# Fitting a nanobody to a YqcC-like protein

How does a binder cover a surface where greasy and charged side chains lie side by side? Burying the hydrocarbon is favorable, but any charge or polar group that loses its water needs a new partner. That is the problem posed by our target, a YqcC-like domain-containing protein from Erwiniaceae, at a site made of helices and the loops beside them.

The target sequence is: MSREQQVQQRLLAIESLLKQAGLWQYVAPVSEAFTSTEPFCLDTMTPLQWLQWILLPRMQALLDAGAPLPVSMALAPYYEVALEGEIPERAQLLHLLNEFDQLFESP

Our starting nanobody is: EVQLVESGGRLVRTGGSLRLSCAASGFTSVILDMGWFRQAPGKEREVVAAIHGFTGATWHADFVKGRFTISRDNAKNTVYLQMNSLKPEDTAVYYCAAQTGFGSIRRPENYDYWGQGTQVTVSS

Predicted starting complex, target first:
């Protein structure tokens, strides 16, 4: 299985978990939220907002276009701290994010 | 192969207008974060304007707000910088850049792909 196929599978798994847990949002963040220059849009988005409205759709667009994938990924460290005490699905989500990060490495 | 090519830099008078273009090849620019940066002699490279990939949300530095506008044309795979009310302080080499990662669009160190630059000179 190609790395691109593995990335695609992990994006679907993350989306499925968020939907099954009732965490999937159906109203987008306000337009100003997308103008943040902070990592993870820390000042304008919750961690779950950033995951759903930035990470997932941009990664999907990269896959759909056959564009270069990021050369590294470190989502799990951020979410390990950001989700402390936040949701019952924390451990499941962190597992998926760790598996996702492992798909990316420096050449 | 990902390549970015800037064009449109030239000499213009104070108060004039200029449009810079950045043609992208080897990927669809609409997906990647794209930015315009500038560097004047003896100064550090600074962000002028950026456009978020996928969402198309735009950001402009305070020193160019109301004068410069970043835009993109998906059909041409090209990003533009419309520069109006030009001042001598705008004199610099202007660079187009792109990132595949998720770092801040304001920081040049987060951009993986860079064009060669195009010179803009604003005379009094």

Every structure and binding change here comes from computational prediction, with nothing measured at the bench. Residues are numbered sequentially along each chain, without an antibody numbering scheme.

At the start, the target's Arg58 forms a salt bridge with Asp33 in the binder's CDR1, and backbone hydrogen bonds link it to Gln99 and Gly101 in CDR3. The binder's Phe102 lies among mostly hydrophobic side chains, while CDR2 meets the target's Phe34 and Pro57. We compare each variant with the reference, meaning the best design so far.

## T100A/S104D

After T100A/S104D, the binder is predicted to hold on to the target far more tightly than the starting design does. Both substitutions are in CDR3. Where Thr100 rests against the target's Pro70, Ala100 reaches both Leu69 and Pro70 and makes a backbone hydrogen bond to Arg58. The binder's Ser104 has no steady partner, whereas Asp104 meets the target's Pro39. In CDR1, Phe27 and Leu32 also gain contact with the target's Pro68.

A smaller side chain at position 100 may let the binder settle closer, but we cannot divide the credit between the substitutions. Both go forward in the new reference.

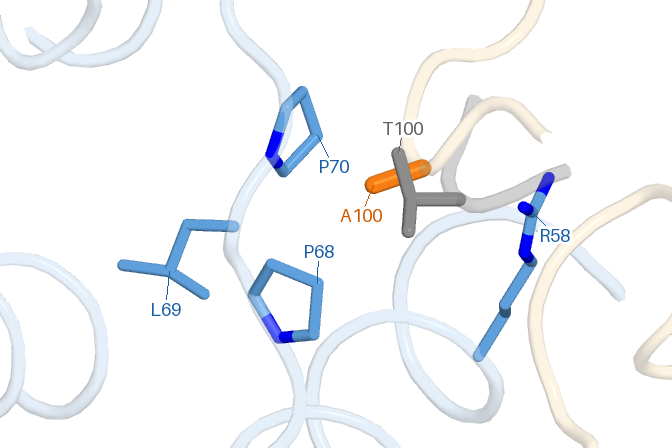
T100A, with the old side chain in gray, the new one in orange, and the target's Arg58, Pro68, Leu69 and Pro70 in blue. Throughout, dashed lines are the polar contacts of just the one model drawn; the text follows the consensus of the predictions, so the two can differ.

## F102M

For predicted binding to the target, F102M is strongly detrimental. Phe102, in CDR3, nestles against the target's Trp50, Leu55, Arg58, Met59 and Met73. With methionine there, the binder cannot be placed with confidence. Methionine is hydrophobic too, so the inference is that this patch needs the shape of a flat, rigid ring as well as its greasiness.

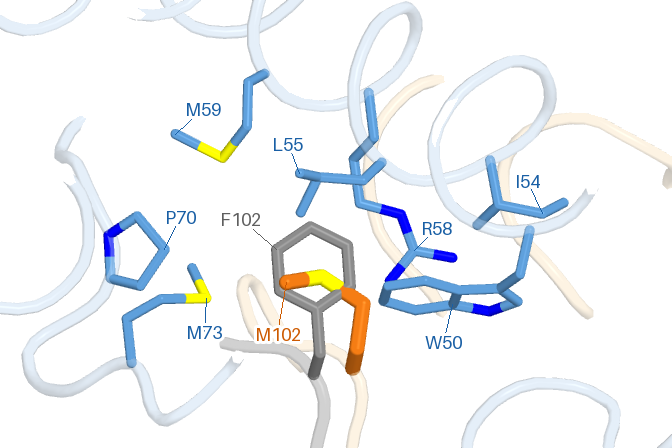
F102M among the target's Trp50, Leu55, Arg58, Met59 and Met73.

## F102M/Y113T

Versus the reference, the F102M/Y113T variant is expected to be much the weaker binder. Besides removing the ring at position 102, it shortens Tyr113, a CDR3 residue that leans on the target's Pro68. No reliable complex emerges. Since F102M is already so costly alone, we learn little about threonine at position 113, except that it offers no rescue.

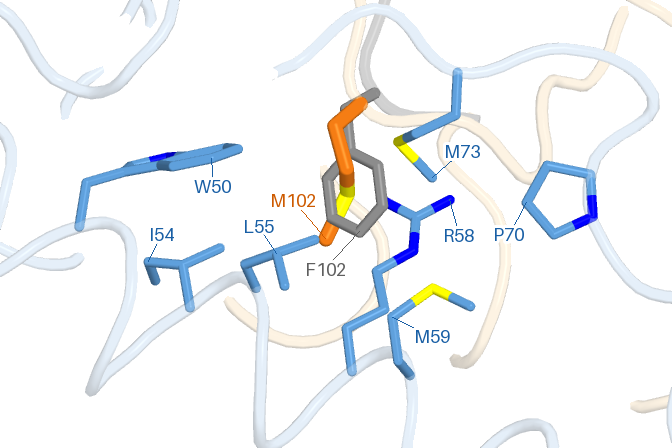
The F102M substitution of this pair, with the target's Trp50, Leu55, Met59 and Met73.

## F27M

The binder bearing F27M is predicted to stick to the target far worse than the reference. Phe27, in CDR1, covers the target's Ala67 and Pro68, and the methionine variant has no well-defined binding position. Aromatic faces often stack favorably on proline rings, an arrangement that a flexible chain probably cannot reproduce.

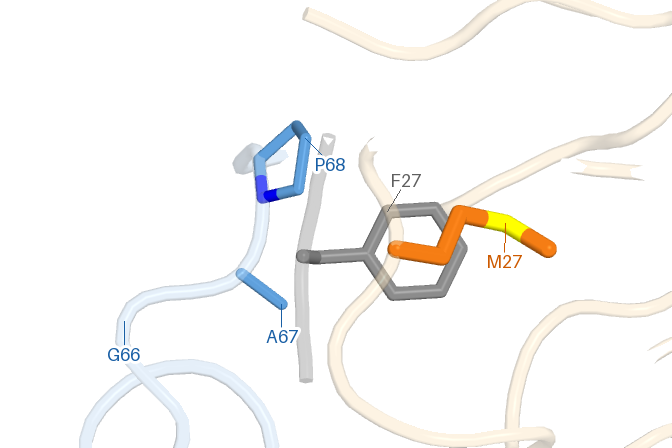
F27M beside the target's Gly66, Ala67 and Pro68.

## L32F/A57G

With L32F/A57G, the complex is expected to form far less readily. In CDR1, Leu32 touches the target's Pro68, and the larger Phe32 adds Leu62 and Ala67. In CDR2, Ala57 sits against the target's Thr35, while Gly57 only grazes Phe34 and Thr35. The binder's His52 gains a hydrogen bond to the backbone of the target's Ser36, and binder Thr55 settles onto target Phe34.

So added contacts need not improve a prediction. Crowding by the ring or loss of the alanine methyl could be responsible, and this pair cannot tell us which.

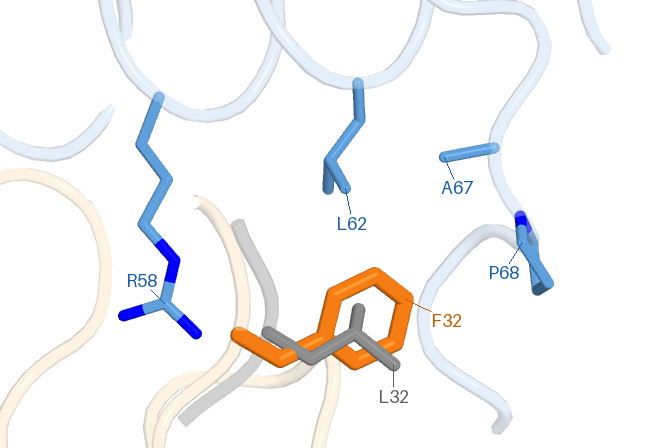
L32F with the target's Arg58, Leu62, Ala67 and Pro68.

## S29D

After S29D, the modelled binder holds the target far more loosely than the reference does. Ser29, in CDR1, merely brushes the target's Ala65, yet aspartate leaves the binder's placement uncertain. That slight contact does not explain so large a loss. Perhaps a negative charge is poorly accommodated in this part of the loop.

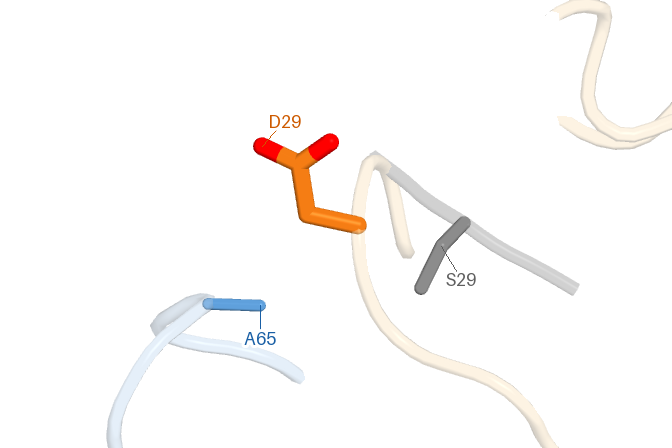
S29D near the target's Ala65.

## F54W/F102Y

For binding to the target, F54W/F102Y is computed to be highly detrimental. Phe54, in CDR2, lies on the target's Pro57 and Arg58, while binder Phe102 occupies the patch around target Trp50 and Met59. Both positions stay aromatic, but no dependable arrangement is found. Tryptophan may be too bulky, or the tyrosine hydroxyl may be buried without a partner; neither is tested alone.

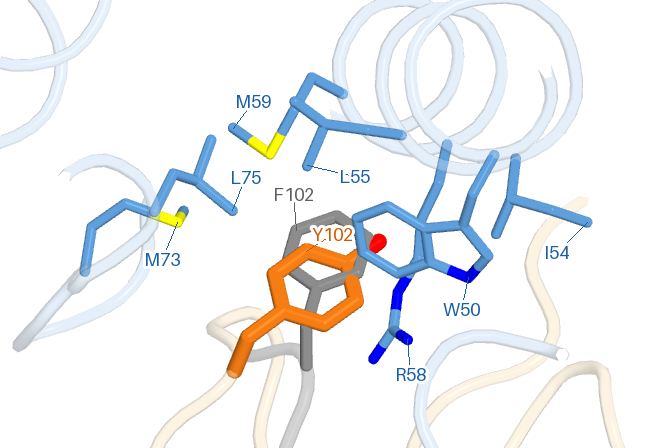
F102Y among the target's Trp50, Leu55, Met59, Met73 and Leu75.

## F102D

Versus the reference, the F102D variant is predicted to be by far the weaker binder. A short carboxylate replaces the ring that contacts the target's Trp50, Leu55, Arg58, Met59 and Met73, and the binder no longer docks convincingly. We might imagine aspartate pairing with that arginine, but the lost packing and the cost of burying a charge probably outweigh any attraction.

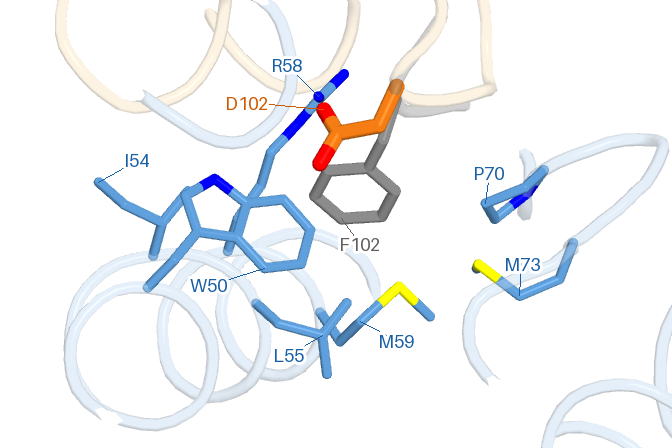
F102D laid onto the reference's pose, with the target's Trp50, Leu55, Arg58, Met59 and Met73.

## D33Q/T55N

The binder bearing D33Q/T55N is expected to stick much less well than the reference. Asp33, in CDR1, makes the salt bridge to the target's Arg58, while Thr55, in CDR2, only skims the target's Phe34 and Ile54. The variant's structure is too uncertain to read new contacts from. Glutamine can hydrogen-bond but has no charge, so the lost bridge is a plausible cause, although Asn55 may contribute too.

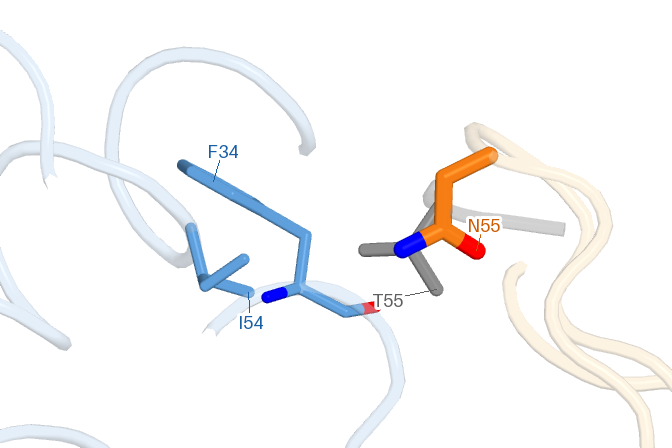
T55N laid onto the reference's pose, near the target's Phe34 and Ile54.

## F102D/Y113M

With F102D/Y113M, the complex is predicted to form much less readily. The binder gives up both the ring on the hydrophobic patch and the ring on the target's Pro68, and no trustworthy pose results. Aspartate at position 102 suffices for a large loss, so any effect of Met113 is hidden.

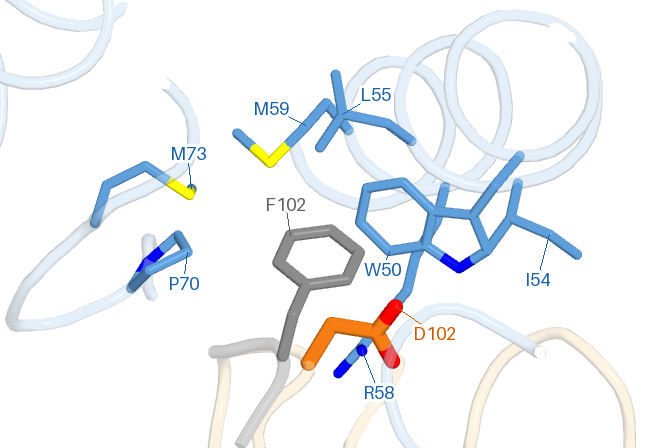
The F102D substitution of this pair on the reference's pose, with the target's Trp50, Leu55, Arg58 and Met73.

## G101L/R106L

After G101L/R106L, the binder's predicted hold on the target is far looser than the reference's. In CDR3, Gly101 makes a backbone hydrogen bond to the target's Arg58, and Arg106 forms a salt bridge with the target's Glu38. With the leucines, the binding geometry is unresolved. A side chain at position 101 could obstruct the backbone's close approach, and leucine at 106 cannot pair with a charge. Either might account for the loss.

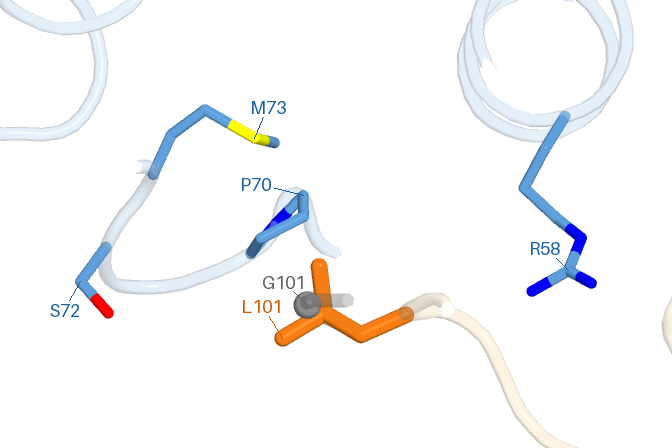
G101L with the target's Arg58, Pro70, Ser72 and Met73.

## S29M/Y113W

For predicted binding, S29M/Y113W is roughly neutral. In CDR1, Met29 lacks serine's faint contact with the target's Ala65 and finds no lasting partner. In CDR3, Trp113 rests on the target's Pro68 as tyrosine does, although binder Leu32 loses its contact with that proline. Another aromatic ring thus seems acceptable at position 113, unless the substitutions offset each other. We keep the reference as it is.

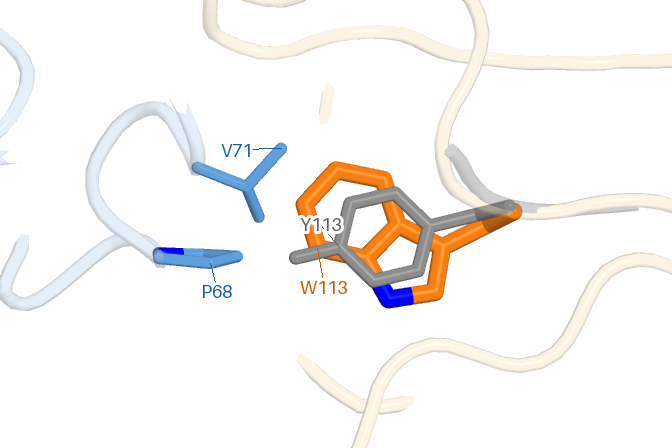
Y113W beside the target's Pro68 and Val71.

## D33S/R106K

Versus the reference, the D33S/R106K variant is computed to be a much weaker binder. It alters the binder's side of the salt bridges from Asp33 to target Arg58 and from Arg106 to target Glu38, and it yields no clear binding mode. Serine removes a charge outright, while lysine keeps one but lacks arginine's reach and broad hydrogen-bonding head. The result suggests that these pairings matter, without saying which matters more.

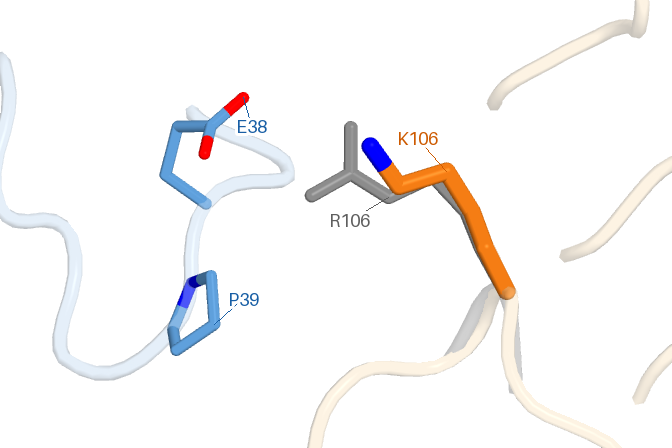
R106K laid onto the reference's pose, with the target's Glu38 and Pro39.

## T28Y

The binder bearing T28Y sticks far worse than the reference in the prediction. Thr28, in CDR1, hydrogen-bonds to the backbone of the target's Ala65. Tyr28 simply lies against that residue, and binder Leu32 loses touch with target Pro68. Tyrosine also has a hydroxyl, but presumably carries it too far out to make the same bond.

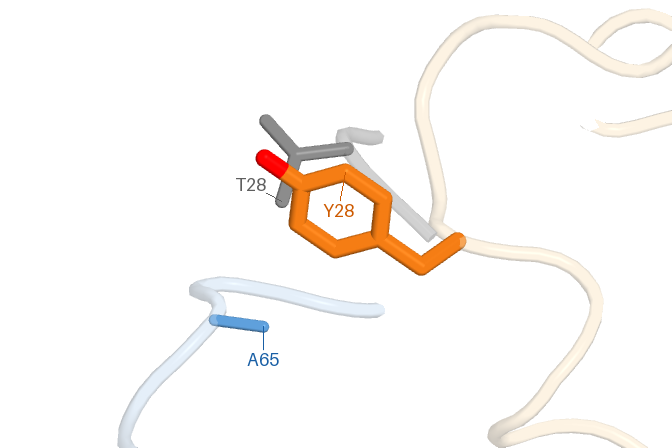
T28Y near the target's Ala65, with the old binder laid onto the new pose.

## A57G

With A57G alone, the modelled complex forms far less readily. The binder's Ala57 presses on the target's Thr35, whereas glycine hardly reaches Phe34 or Thr35. Binder Thr55 gains contact with target Phe34, but Leu32 and Asp104 come away from the target's Pro68 and Pro39, respectively.

In this reference, then, removing a methyl from CDR2 appears to shift the other loops as well. It also means we cannot blame the earlier L32F/A57G result on phenylalanine.

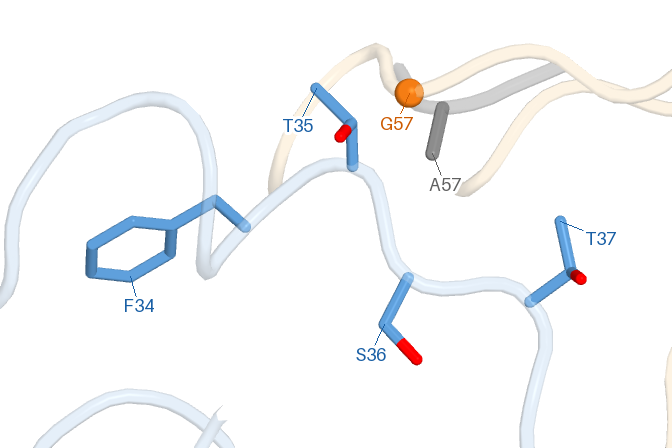
A57G beside the target's Phe34, Thr35, Ser36 and Thr37.

## T55V

After T55V, the binder is expected to hold on much more loosely than the reference does. Its Thr55 makes only glancing contact with the target's Phe34 and Ile54, yet the valine variant cannot be positioned reliably. The contacts do not explain this. Valine has nearly threonine's shape, and polar asparagine appears in the unfavorable D33Q/T55N pair, so CDR2 may depend on the threonine hydroxyl specifically.

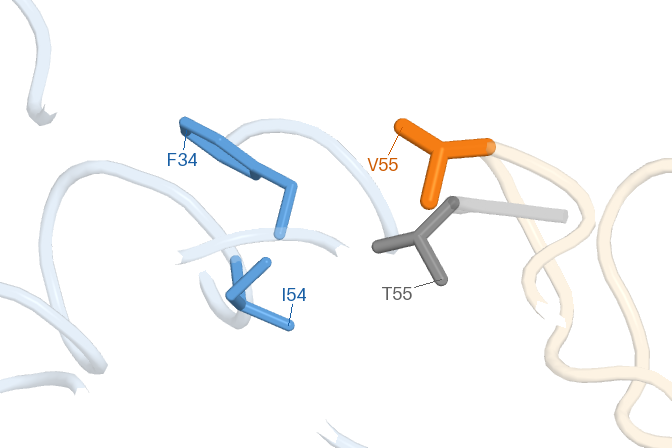
T55V laid onto the reference's pose, near the target's Phe34 and Ile54.

## S29V

For predicted binding to the target, S29V is beneficial. Serine's light touch on the target's Ala65 disappears, Val29 makes no steady contact, and binder Phe27 loses its packing on target Pro68. Nothing there accounts for a gain, so the effect may be indirect: a compact, branched hydrophobe could support the shape of CDR1 in a way that charged aspartate or flexible methionine does not. S29V joins T100A/S104D in the reference.

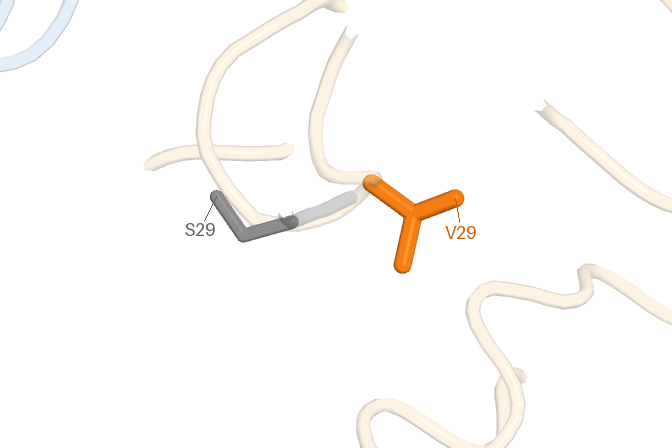
S29V with the old binder laid onto the new pose and no target residue close enough to draw.

## I31L/H52T

Versus this new reference, the I31L/H52T variant is predicted to be the stronger binder. In CDR1, Leu31 keeps isoleucine's packing on the target's Ala61 and Leu62 but lacks its backbone hydrogen bond to Arg58. In CDR2, Thr52 meets the target's Thr37, as histidine does. Binder Phe27 regains target Pro68, while binder Gln99 loses its backbone hydrogen bond to target Arg58.

A better steric fit may outweigh the lost hydrogen bonds, though neither substitution is isolated. We carry both forward.

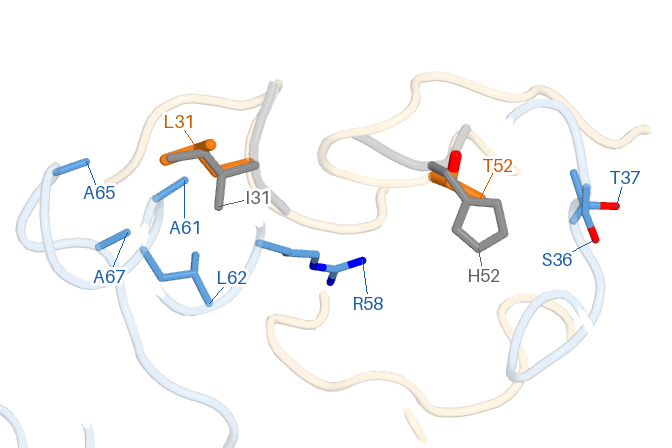
I31L/H52T with the target's Thr37, Arg58, Ala61 and Leu62.

## A57G on the updated reference

The binder bearing A57G is now predicted to stick about as well as the reference. Again the alanine's packing on the target's Thr35 gives way to marginal contacts, here with Thr35 and Thr37. Binder Phe54 gains the target's Ala61, while binder Leu31 loses Ala61 and Leu62.

The same substitution is thus very costly in one background and neutral in another. The nearby Thr52 might change how CDR2 responds, but binder positions 29 and 31 differ too. The reference keeps Ala57.

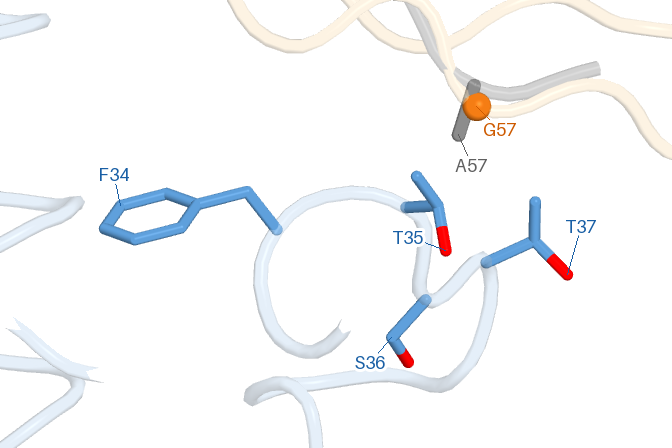
A57G in the updated reference, beside the target's Phe34, Thr35, Ser36 and Thr37.

## What this target wants from a binder

The best design of the series carries S29V/I31L/H52T/T100A/S104D. Its interface is modelled with confidence, and its predicted binding is far better than the starting design's.

Its sequence is: EVQLVESGGRLVRTGGSLRLSCAASGFTVVLLDMGWFRQAPGKEREVVAAITGFTGATWHADFVKGRFTISRDNAKNTVYLQMNSLKPEDTAVYYCAAQAGFGDIRRPENYDYWGQGTQVTVSS

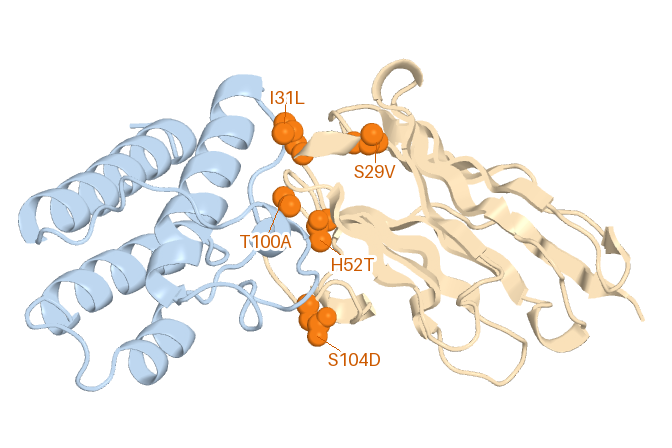
The whole final complex, with the target in pale blue, the binder in pale orange, and side chains that differ from the start as orange spheres.

The predictions favor phenylalanine at binder position 102, against the target's Trp50, Leu55, Arg58, Met59 and Met73, and aromatic rings at positions 27 and 113 around the target's Pro68. They favor designs that keep the target's charges paired, Arg58 with binder Asp33 and Glu38 with binder Arg106, and that have small residues at 100 and 101, where the backbone approaches Arg58. The evidence on those charges and small residues comes only from paired substitutions.

Around this core, the preferred binder has Thr28, Val29 and Thr55, with Leu31 and Thr52 together, and Asp104 alongside Ala100. It keeps Phe54 on the target's Pro57, and alanine is the safer choice at binder position 57.

The predictions argue against trading the binder's Phe27 or Phe102 for methionine, placing aspartate at 29 or 102, or replacing Thr28 with tyrosine or Thr55 with valine. They also advise against treating a lightly contacting position as free to vary, because here such positions can change predicted binding a great deal.